# Interface substitutions in a minibinder against D,D-heptose 1,7-bisphosphate phosphatase

The target is D,D-heptose 1,7-bisphosphate phosphatase from Pseudomonadota.

Target sequence: MRPAAFLDRDGVINIDHGYVYRWADFAYVPGTVDALRRLQAAGYALVIVTNQSGVARGYYDEAAVQTLHDALRQDLAAQGITLAAIEHCPHLPDGCVARYAIDCDCRKPAPGMILRSAQALGIDLGRSLMFGDKPSDVEAGQQAGVGRCIRVAKNGEPDGPGLLLADALDQLGIR

Starting minibinder sequence: VPDIFSANGFSAEDFDRDLAAAGFSPEEREKLLRIFAEARRRGLTLSEFFRLLREHGFDFSDFN

Here is the predicted structure of the unmutated complex.
Amino acid sequence: MRPAAFLDRDGVINIDHGYVYRWADFAYVPGTVDALRRLQAAGYALVIVTNQSGVARGYYDEAAVQTLHDALRQDLAAQGITLAAIEHCPHLPDGCVARYAIDCDCRKPAPGMILRSAQALGIDLGRSLMFGDKPSDVEAGQQAGVGRCIRVAKNGEPDGPGLLLADALDQLGIR
Amino acid sequence: VPDIFSANGFSAEDFDRDLAAAGFSPEEREKLLRIFAEARRRGLTLSEFFRLLREHGFDFSDFN
């Protein structure tokens, strides 16, 4: 079984300015592409796990989410980086779109996206990593049994809680 | 002026419901709805609208 690096999308992969769903509005957090390359070279499967409550709120649909994630896969692939999976949760109990207004198992801090991708990919969760900028990311990783769950700085900004992603990798000995 | 979010049934009333659920005061909701109306008049995208809200001190990035 292979270790994975599970990563939140908004605030970790891309700059989070609220409900990013279009490639035209997508900008990488500085240093993130290099960090993904480092993780991949160290043998981690790269898995994105992202809450996308904008679907439940009616801001955009799952087709828009898929279009953005296809563009992200293609852009990273052009840079030699392969995402093993991108998991999203479209749910929010208080959402206004009825079929997504449910209390699901996959919305972080629940571990369902991590558990589902680990089963599908044959991931060794105990040897795996979770990086996210919110407490709910760390909690989802812990509930899933991910070996190291690390809070990282939102948008790569050093003035908040969490490590810069590059510093987290340095502390783990990942070159 | 068309509702910039109407394609998914999202309206000023839907936005106000989100604001109430998030615990904004009636005064804050009124200000945010005025910004919403201005964004509609200007034809802003959803992303531009949330960026405009942040410029006015309202950060919705944690609500996702």
């Amino acid at each position: 079984m292979r270790p994975a690096a599970f990563l939140d999308r908004d605030g970790v992969i891309n700059i989070d300015h609220g409900y990013v769903y279009r490639w035209a509005d997508f900008a990488y957090v500085p240093g993130t592409v290099d960090a993904l390359r480092r993780l991949q070279a160290a043998g981690y499967a790269l898995v994105i796990v992202t809450n996308q409550s904008g679907v439940a709120r009616g801001y955009y649909d799952e087709a828009a989410v898929q279009t953005l994630h296809d563009a992200l896969r293609q852009d990273l692939a052009a840079q030699g980086i392969t995402l093993a999976a991108i998991e999203h949760c479209p749910h929010l109990p208080d959402g206004c779109v009825a079929r997504y207004a449910i209390d699901c198992d996959c919305r972080k801090p629940a571990p369902g996206m991590i558990l589902r991708s680990a089963q599908a990919l044959g991931i060794d969760l105990g040897r795996s990593l979770m990086f996210g900028d919110k407490p709910s990311d760390v909690e989802a990783g812990q509930q899933a049994g991910v070996g190291r769950c690390i809070r990282v700085a939102k948008n790569g900004e050093p003035d908040g809680p969490g490590l810069l992603l590059a510093d987290a990798l340095d502390q783990l000995g990942i070159r | 002026v068309p509702d910039i979010f109407s394609a998914n049934g999202f309206s000023a009333e839907d936005f106000d419901r989100d604001l109430a659920a998030a615990g904004f005061s009636p005064e804050e909701r009124e200000k945010l709805l005025r910004i919403f109306a201005e964004a509609r008049r200007r034809g802003l995208t959803l992303s531009e609208f949330f960026r405009l809200l942040r410029e006015h001190g309202f950060d919705f990035s944690d609500f996702n």

Every structure and every binding outcome described here was computed by a structure prediction model; none was measured.

## 1. Phe10Glu, Phe63Tyr and Asn64Arg

This candidate combined three loop substitutions, Phe10Glu, Phe63Tyr and Asn64Arg, and its predicted affinity decreased greatly relative to the starting design, which remained the running best. Binder Phe10 had packed against target Tyr59. Phe63 had used its backbone to hydrogen-bond target Tyr19, Ser53 and Arg57, while Asn64 had bonded target Asp10 and Ser53 and rested on Tyr19. The model found no reliable placement for the new trio, so its contacts cannot be read, and the loss cannot be assigned to any one substitution.

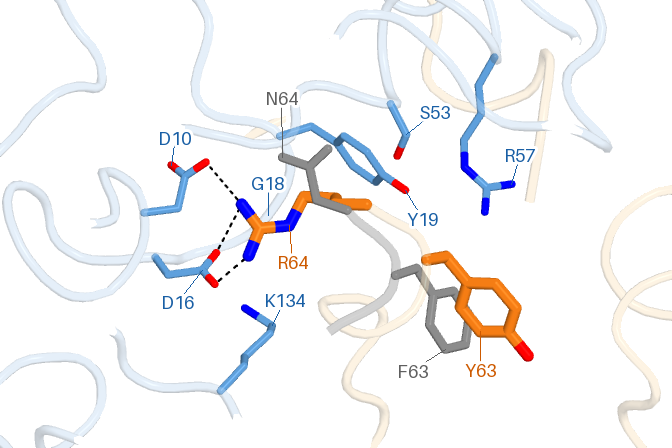
Binder Asn64Arg and Phe63Tyr near target Tyr19, Ser53 and Arg57, with the old side chains gray, the new ones orange and the target residues blue. Throughout, dashed lines are the polar contacts of just the one model drawn; the discussion ignores those that don't recur across predictions.

## 2. Arg17Asn, Arg54Tyr and Asp62Glu

Arg17Asn in the first helix, Arg54Tyr in the third helix and Asp62Glu in the C-terminal loop were tried together. Predicted binding was essentially unchanged, and the running best was retained. Arg17 had only brushed target Cys96, and Asn17 made no lasting contact. Tyr54 still packed on target His17 but lost the hydrogen bond from Arg54 to that residue's backbone. Glu62 gave up the salt bridge between Asp62 and target Lys154, coming only marginally near Lys134. The contacts suggest a loss that the outcome does not show; the reason is unclear.

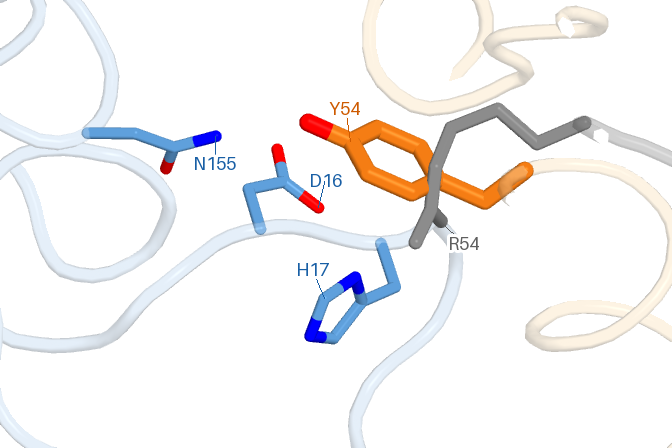
Binder Arg54Tyr beside target Asp16, His17 and Asn155.

## 3. Phe5Ala, Asp18Asn and Ala22Met

The next candidate carried Phe5Ala in the N-terminal loop, with Asp18Asn and Ala22Met in the first helix. Its predicted affinity increased, and it became the running best. Position 5 had no steady target contact before or after. Asp18 had formed a salt bridge with target Arg57 and a hydrogen bond to Tyr59; Asn18 kept the latter and bonded the backbone of Arg57 instead. Met22 added packing on Arg57, where Ala22 had reached nothing. The longer side chain at position 22 may have helped, but the three effects were not separated.

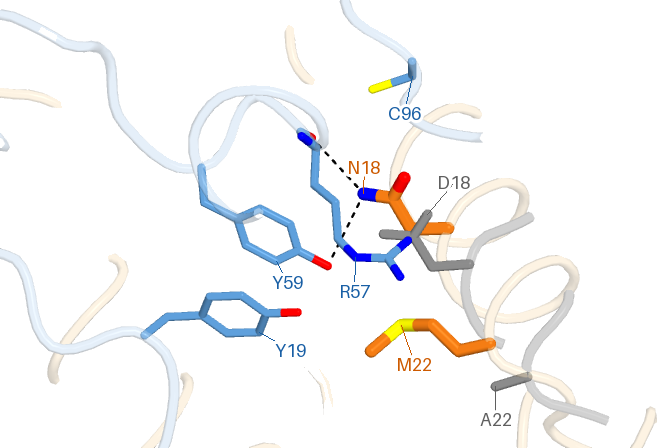
Binder Asp18Asn and Ala22Met near target Tyr19, Arg57, Tyr59 and Cys96.

## 4. Asn64Leu

With Asn64Leu, at the binder's C-terminal residue, predicted binding was far weaker, and the running best stood. Asn64 had been densely bonded: its side chain reached target Asp10, Gln52 and Ser53 and the backbone of Ser53 and Gly54, while its own backbone bonded Ser53 and Arg107. No dependable pose emerged for Leu64. A likely reason is polarity, since leucine's hydrocarbon side chain cannot replace asparagine's hydrogen bonds.

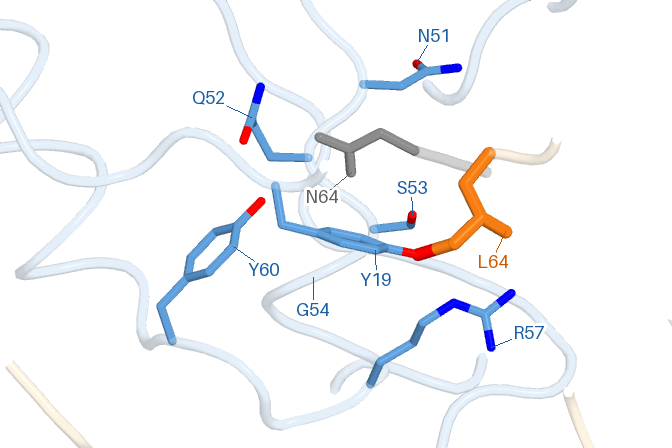
Binder Asn64Leu among target Tyr19, Asn51, Gln52, Ser53, Gly54, Arg57 and Tyr60.

## 5. Asn18Ser

Asn18Ser, in the first helix, left predicted affinity about where it was, so Asn18 was kept in the running best. Asn18 had hydrogen-bonded target Tyr59 and the backbone of Arg57. The shorter Ser18 came only marginally close to Arg57, Tyr59 and Cys96, although binder Phe63 regained a backbone hydrogen bond to Arg57. The result suggests that the side-chain bonds of Asn18 contribute little on balance.

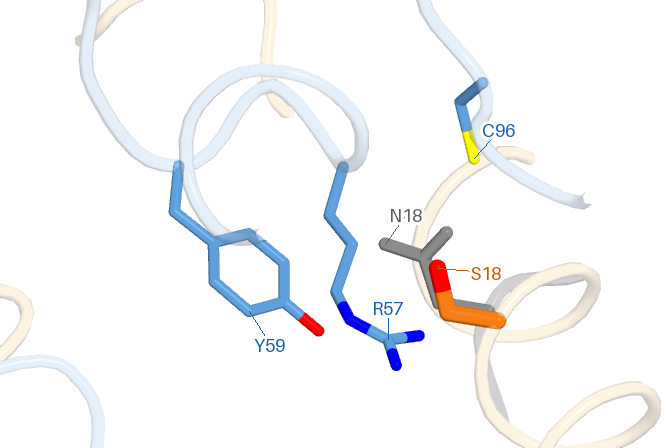
Binder Asn18Ser beside target Arg57, Tyr59 and Cys96.

## 6. Phe63Tyr

Phe63Tyr, tested alone in the C-terminal loop, produced no appreciable change in predicted binding, and the running best was not replaced. Phe63 had met the target through its backbone, bonding Ser53; Tyr63 kept that bond and added a backbone bond to target Tyr19. Because both residues are aromatic and the listed contacts come from the backbone, the extra hydroxyl probably matters little here.

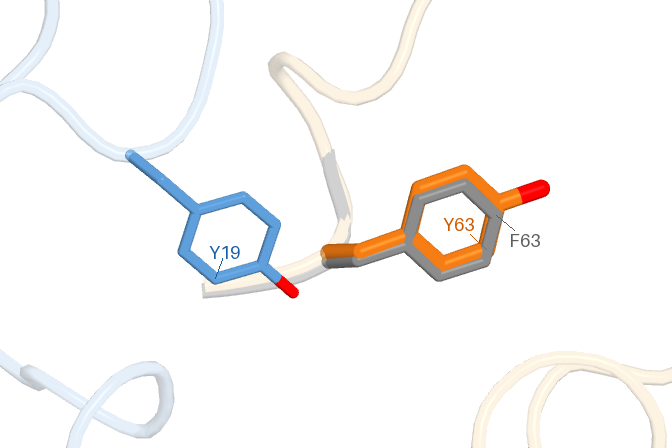
Binder Phe63Tyr beside target Tyr19.

## 7. Ile4Asp

Predicted affinity increased with Ile4Asp, a substitution in the N-terminal loop, and this candidate became the running best. Neither Ile4 nor Asp4 had a steady contact with the target. The only other listed change was binder Asp62 coming close to target Asp16, a pairing of like charges that would not be expected to help. The contacts therefore do not explain the gain.

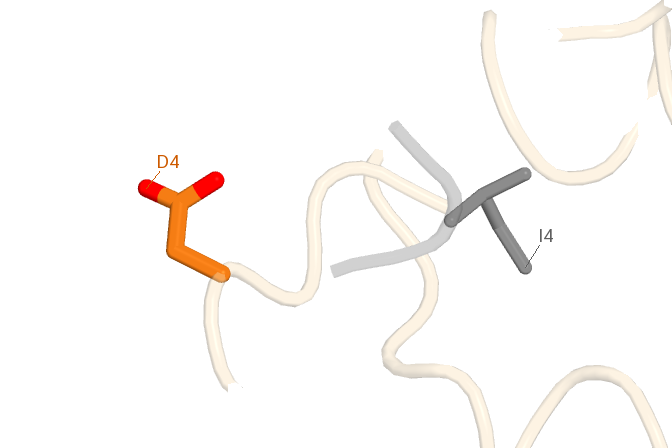
Binder Ile4Asp, with the old binder laid onto the new pose and no target residue close enough to be drawn.

## 8. Phe10Thr

For Phe10Thr, in the loop before the first helix, predicted binding was weaker, and the running best kept its phenylalanine. Phe10 had packed on target Gly58 and Tyr59. Thr10 still touched Tyr59 and gained a hydrogen bond to the backbone of Gly58, but this did not compensate. Threonine is smaller and not aromatic, so it probably covers Tyr59 less well.

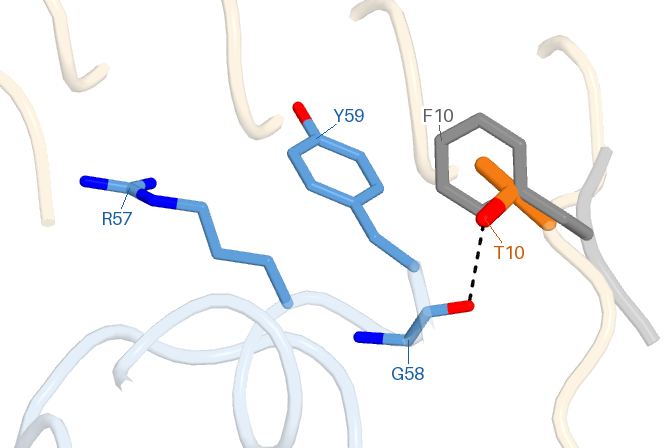
Binder Phe10Thr beside target Arg57, Gly58 and Tyr59.

## 9. Ser47Ile

Ser47Ile, in the third helix, greatly reduced predicted affinity, and the running best was unchanged. Ser47 had hydrogen-bonded target Asp25 and packed on Arg22; Ile47 packed on His17 and Asp25 instead. Binder Arg51 also lost its salt bridge with Asp25, and Asn18 lost its contacts with Tyr59. New packing by binder Pro2 on Tyr59 and Arg17 on Cys96 did not make up the difference. A bulky, nonpolar side chain is probably a poor match for this charged patch of the target.

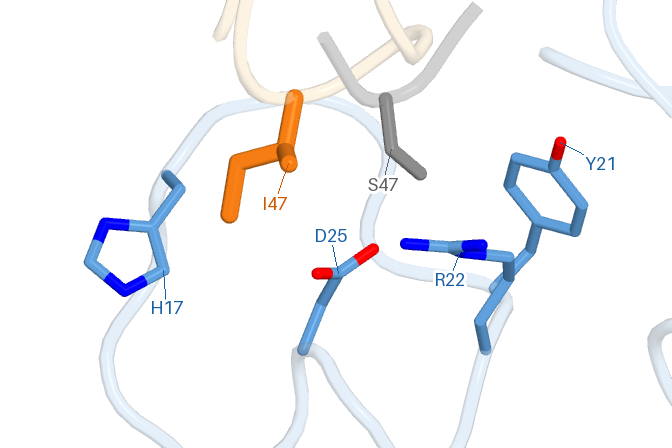
Binder Ser47Ile near target His17, Tyr21, Arg22 and Asp25.

## 10. Ala5Gln, Phe10Met and Phe50Leu

Here Ala5Gln and Phe10Met in the N-terminal loop were joined by Phe50Leu in the third helix. The combination was predicted to bind far more weakly, leaving the running best in place. Gln5 touched target Tyr21 only marginally, much as Ala5 had touched Tyr59. Met10 still packed on Gly58 and Tyr59, but Leu50 kept only Tyr19 of the Tyr19 and Tyr59 pair held by Phe50. Binder Asn18 also lost Tyr59. Reduced aromatic contact may have contributed, though no single substitution can be blamed.

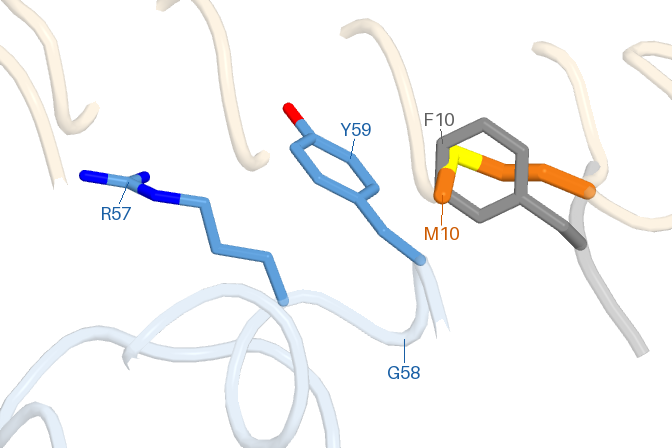
Binder Phe10Met beside target Arg57, Gly58 and Tyr59.

## 11. Ser61Pro

A large drop in predicted affinity followed Ser61Pro in the C-terminal loop, and the running best was retained. Ser61 had packed on target Asp16 and His17 and hydrogen-bonded Lys154. The model gave no trustworthy pose for Pro61. Proline has no hydroxyl with which to replace the bond to Lys154, which may be part of the reason.

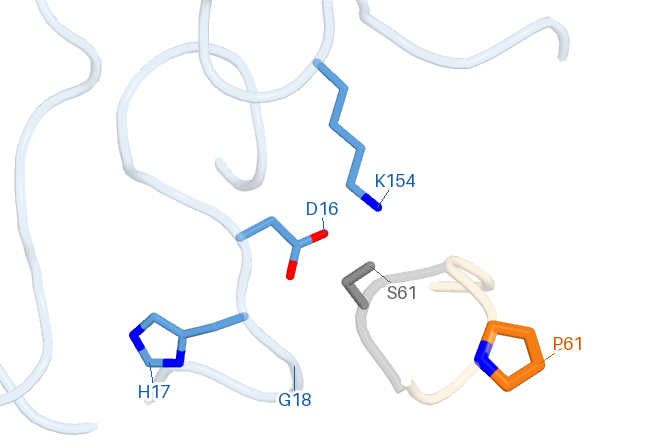
Binder Ser61Pro near target Asp16, His17, Gly18 and Lys154, with the variant laid onto the earlier design's pose.

## 12. Ala5Arg

Ala5Arg, in the N-terminal loop, gave stronger predicted binding and became the running best. Ala5 had scarcely met target Tyr59, whereas Arg5 hydrogen-bonded the backbone of Gly58. Neighboring binder Asp4 now formed a salt bridge with target Arg22 and a hydrogen bond to Tyr21, while Ser47 lost its bond to Asp25. The gain plausibly reflects the added polar and charged contacts at positions 5 and 4.

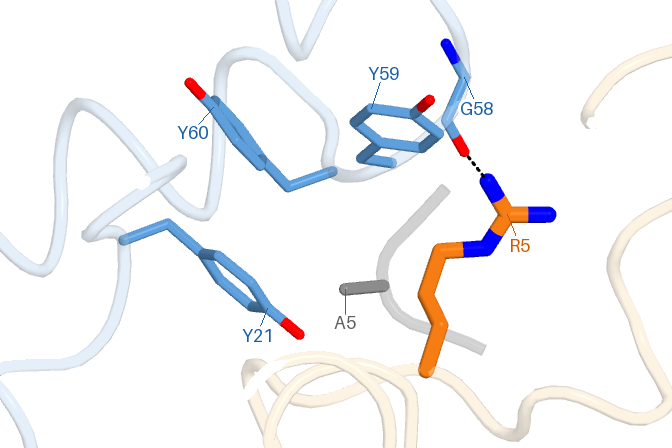
Binder Ala5Arg near target Tyr21, Gly58, Tyr59 and Tyr60.

## 13. Phe50Tyr

Phe50Tyr, in the third helix, made predicted binding much weaker, so the running best did not change. Phe50 had packed on target Tyr19 and Tyr59; Tyr50 kept only Tyr19. Binder Asp4 also lost its contacts with Tyr21 and Arg22, while Ser47 regained its hydrogen bond to Asp25. The added hydroxyl probably suits this aromatic packing site poorly.

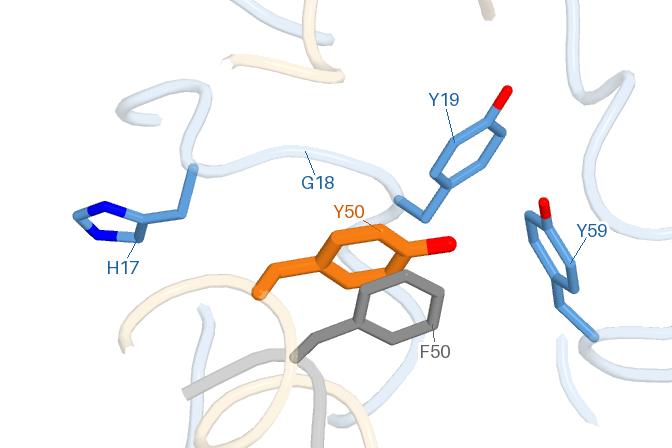
Binder Phe50Tyr near target His17, Gly18, Tyr19 and Tyr59.

## 14. Asp14Glu

With Asp14Glu in the first helix, predicted affinity decreased, and Asp14 stayed in the running best. Both side chains packed on target Cys96 and both are negatively charged. Glutamate is longer, which may fit less well, but the listed contacts do not account for the loss.

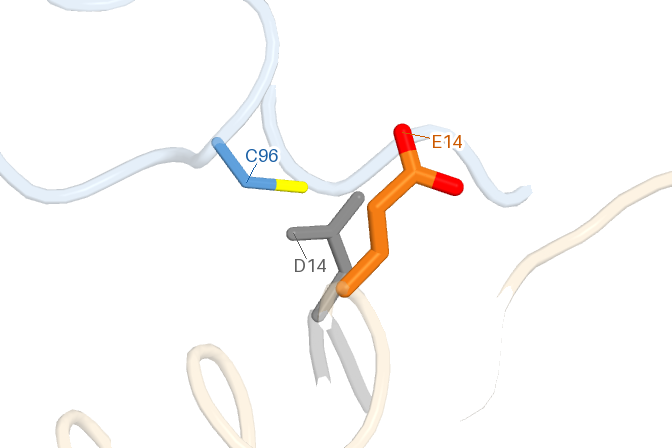
Binder Asp14Glu beside target Cys96.

## 15. Asp14Leu, Ala21Lys and Met22Trp

Three first-helix substitutions, Asp14Leu, Ala21Lys and Met22Trp, were made together. Predicted binding weakened severely, and the running best was kept. Asp14 had packed on target Cys96, Ala21 on Asp94, and Met22 on Tyr19 and Arg57. No reliable arrangement was predicted for the replacements. Larger side chains at positions 21 and 22 may have crowded the interface, but the contributions cannot be separated.

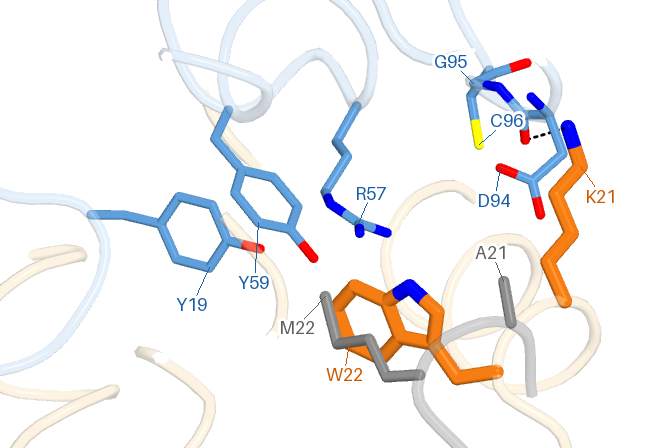
Binder Met22Trp and Ala21Lys near target Tyr19, Arg57, Tyr59, Asp94, Gly95 and Cys96.

## 16. Asn64Thr

Asn64Thr, at the C-terminus, lowered predicted affinity, and the running best was not displaced. Thr64 kept the backbone hydrogen bonds to target Ser53 and Arg107 and packed on Gly18 and Tyr19. It lost the side-chain bonds that Asn64 made to Asp10, Gln52, Ser53 and Tyr60 and to the backbone of Ser53 and Gly54. Losing that polar network probably explains the decline.

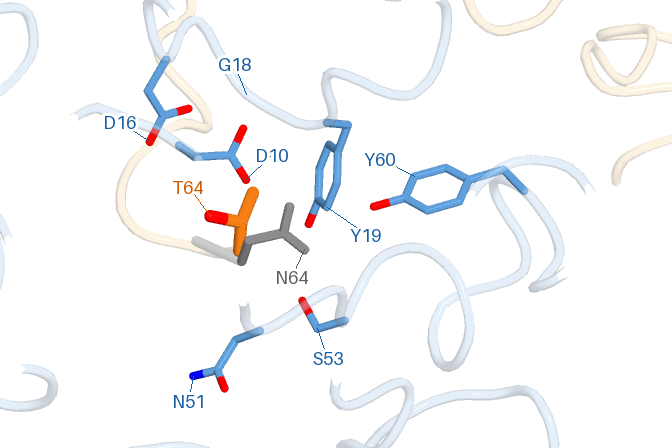
Binder Asn64Thr near target Asp10, Asp16, Gly18, Tyr19, Asn51, Ser53 and Tyr60.

## 17. Met22Glu

Met22Glu, in the first helix, increased predicted affinity and became the running best. Met22 had packed on target Tyr19 and Arg57. Glu22 still packed on Arg57, formed a salt bridge with it and hydrogen-bonded Tyr19. Opposite charge at Arg57 is the likely advantage, even though binder Asn64 lost its bond to Asp10.

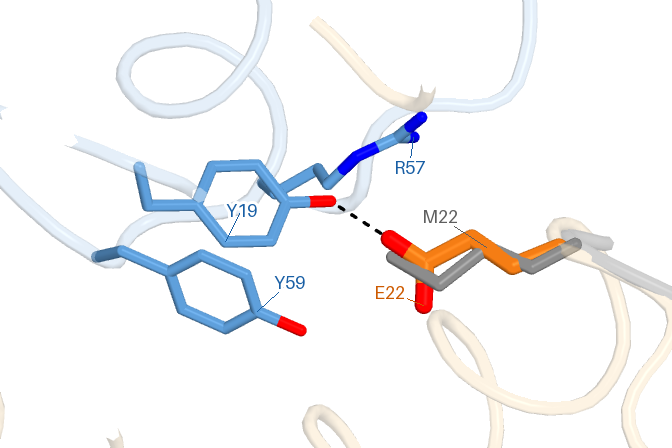
Binder Met22Glu near target Tyr19, Arg57 and Tyr59.

## 18. Phe10Tyr, Asp59Glu and Asn64Asp

This candidate paired Phe10Tyr near the N-terminus with Asp59Glu and Asn64Asp in the C-terminal loop. It was predicted to bind more weakly, and the running best remained. Tyr10 kept its packing on target Gly58 and Tyr59 and bonded the backbone of Arg57. Glu59 lost a marginal approach to Lys154. Asp64 gained a salt bridge with Arg107 in place of Asn64's many contacts, and binder Phe63 lost its backbone bonds to Ser53 and Arg57. The lost network around position 64 may matter most, but the substitutions were not isolated.

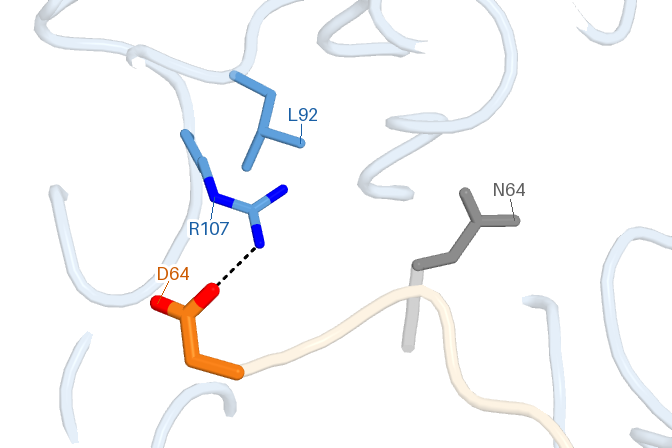
Binder Asn64Asp near target Leu92 and Arg107, with the old binder laid onto the new pose.

## 19. Phe60Val

Predicted binding was weaker with Phe60Val in the C-terminal loop, and the running best was left unaltered. Both Phe60 and Val60 packed on target Tyr19. Valine is smaller and not aromatic, so it probably covers that tyrosine less fully. Binder Asp3 gained contact with Ala64, without restoring the loss.

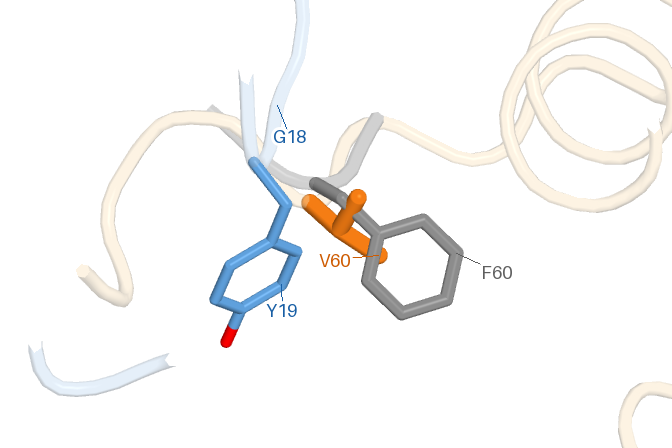
Binder Phe60Val beside target Gly18 and Tyr19.

## Overall best design

The Met22Glu candidate finished as the overall best, with predicted affinity far higher than that of the starting design. It differs from the start by Ile4Asp, Phe5Arg, Asp18Asn and Ala22Glu.

Final minibinder sequence: VPDDRSANGFSAEDFDRNLAAEGFSPEEREKLLRIFAEARRRGLTLSEFFRLLREHGFDFSDFN

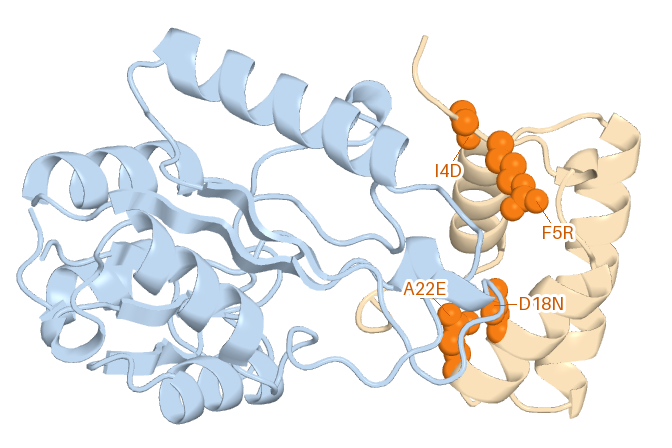
The whole final complex, with the target pale blue, the binder pale orange and the side chains that differ from the start shown as orange spheres.

## What this target wants from a binder

The predictions favor aromatic side chains against target Tyr19 and Tyr59. Phenylalanine is the best residue tried at binder positions 10, 50 and 60; position 50 did not accept even tyrosine. Position 63 is more tolerant, since it works through its backbone.

At position 64, the predictions favor asparagine, whose side chain and backbone both bond the target. Leucine and threonine were each worse alone, and arginine and aspartate appeared only in weaker combinations. Ser61, near target Asp16 and Lys154, should not become proline.

Charge should complement the target: Glu22 suits Arg57, and Asp4 can pair with Arg22, although its initial benefit was unexplained. Arg5 offers a further polar contact at Gly58. Near Arg22 and Asp25, position 47 favors small, polar serine over isoleucine. Asp14 is preferred to glutamate for reasons the contacts leave open, while position 18 accepts asparagine or serine almost equally.

The main things to avoid are nonpolar replacements at polar contacts and the loss of aromatic surface over the two tyrosines.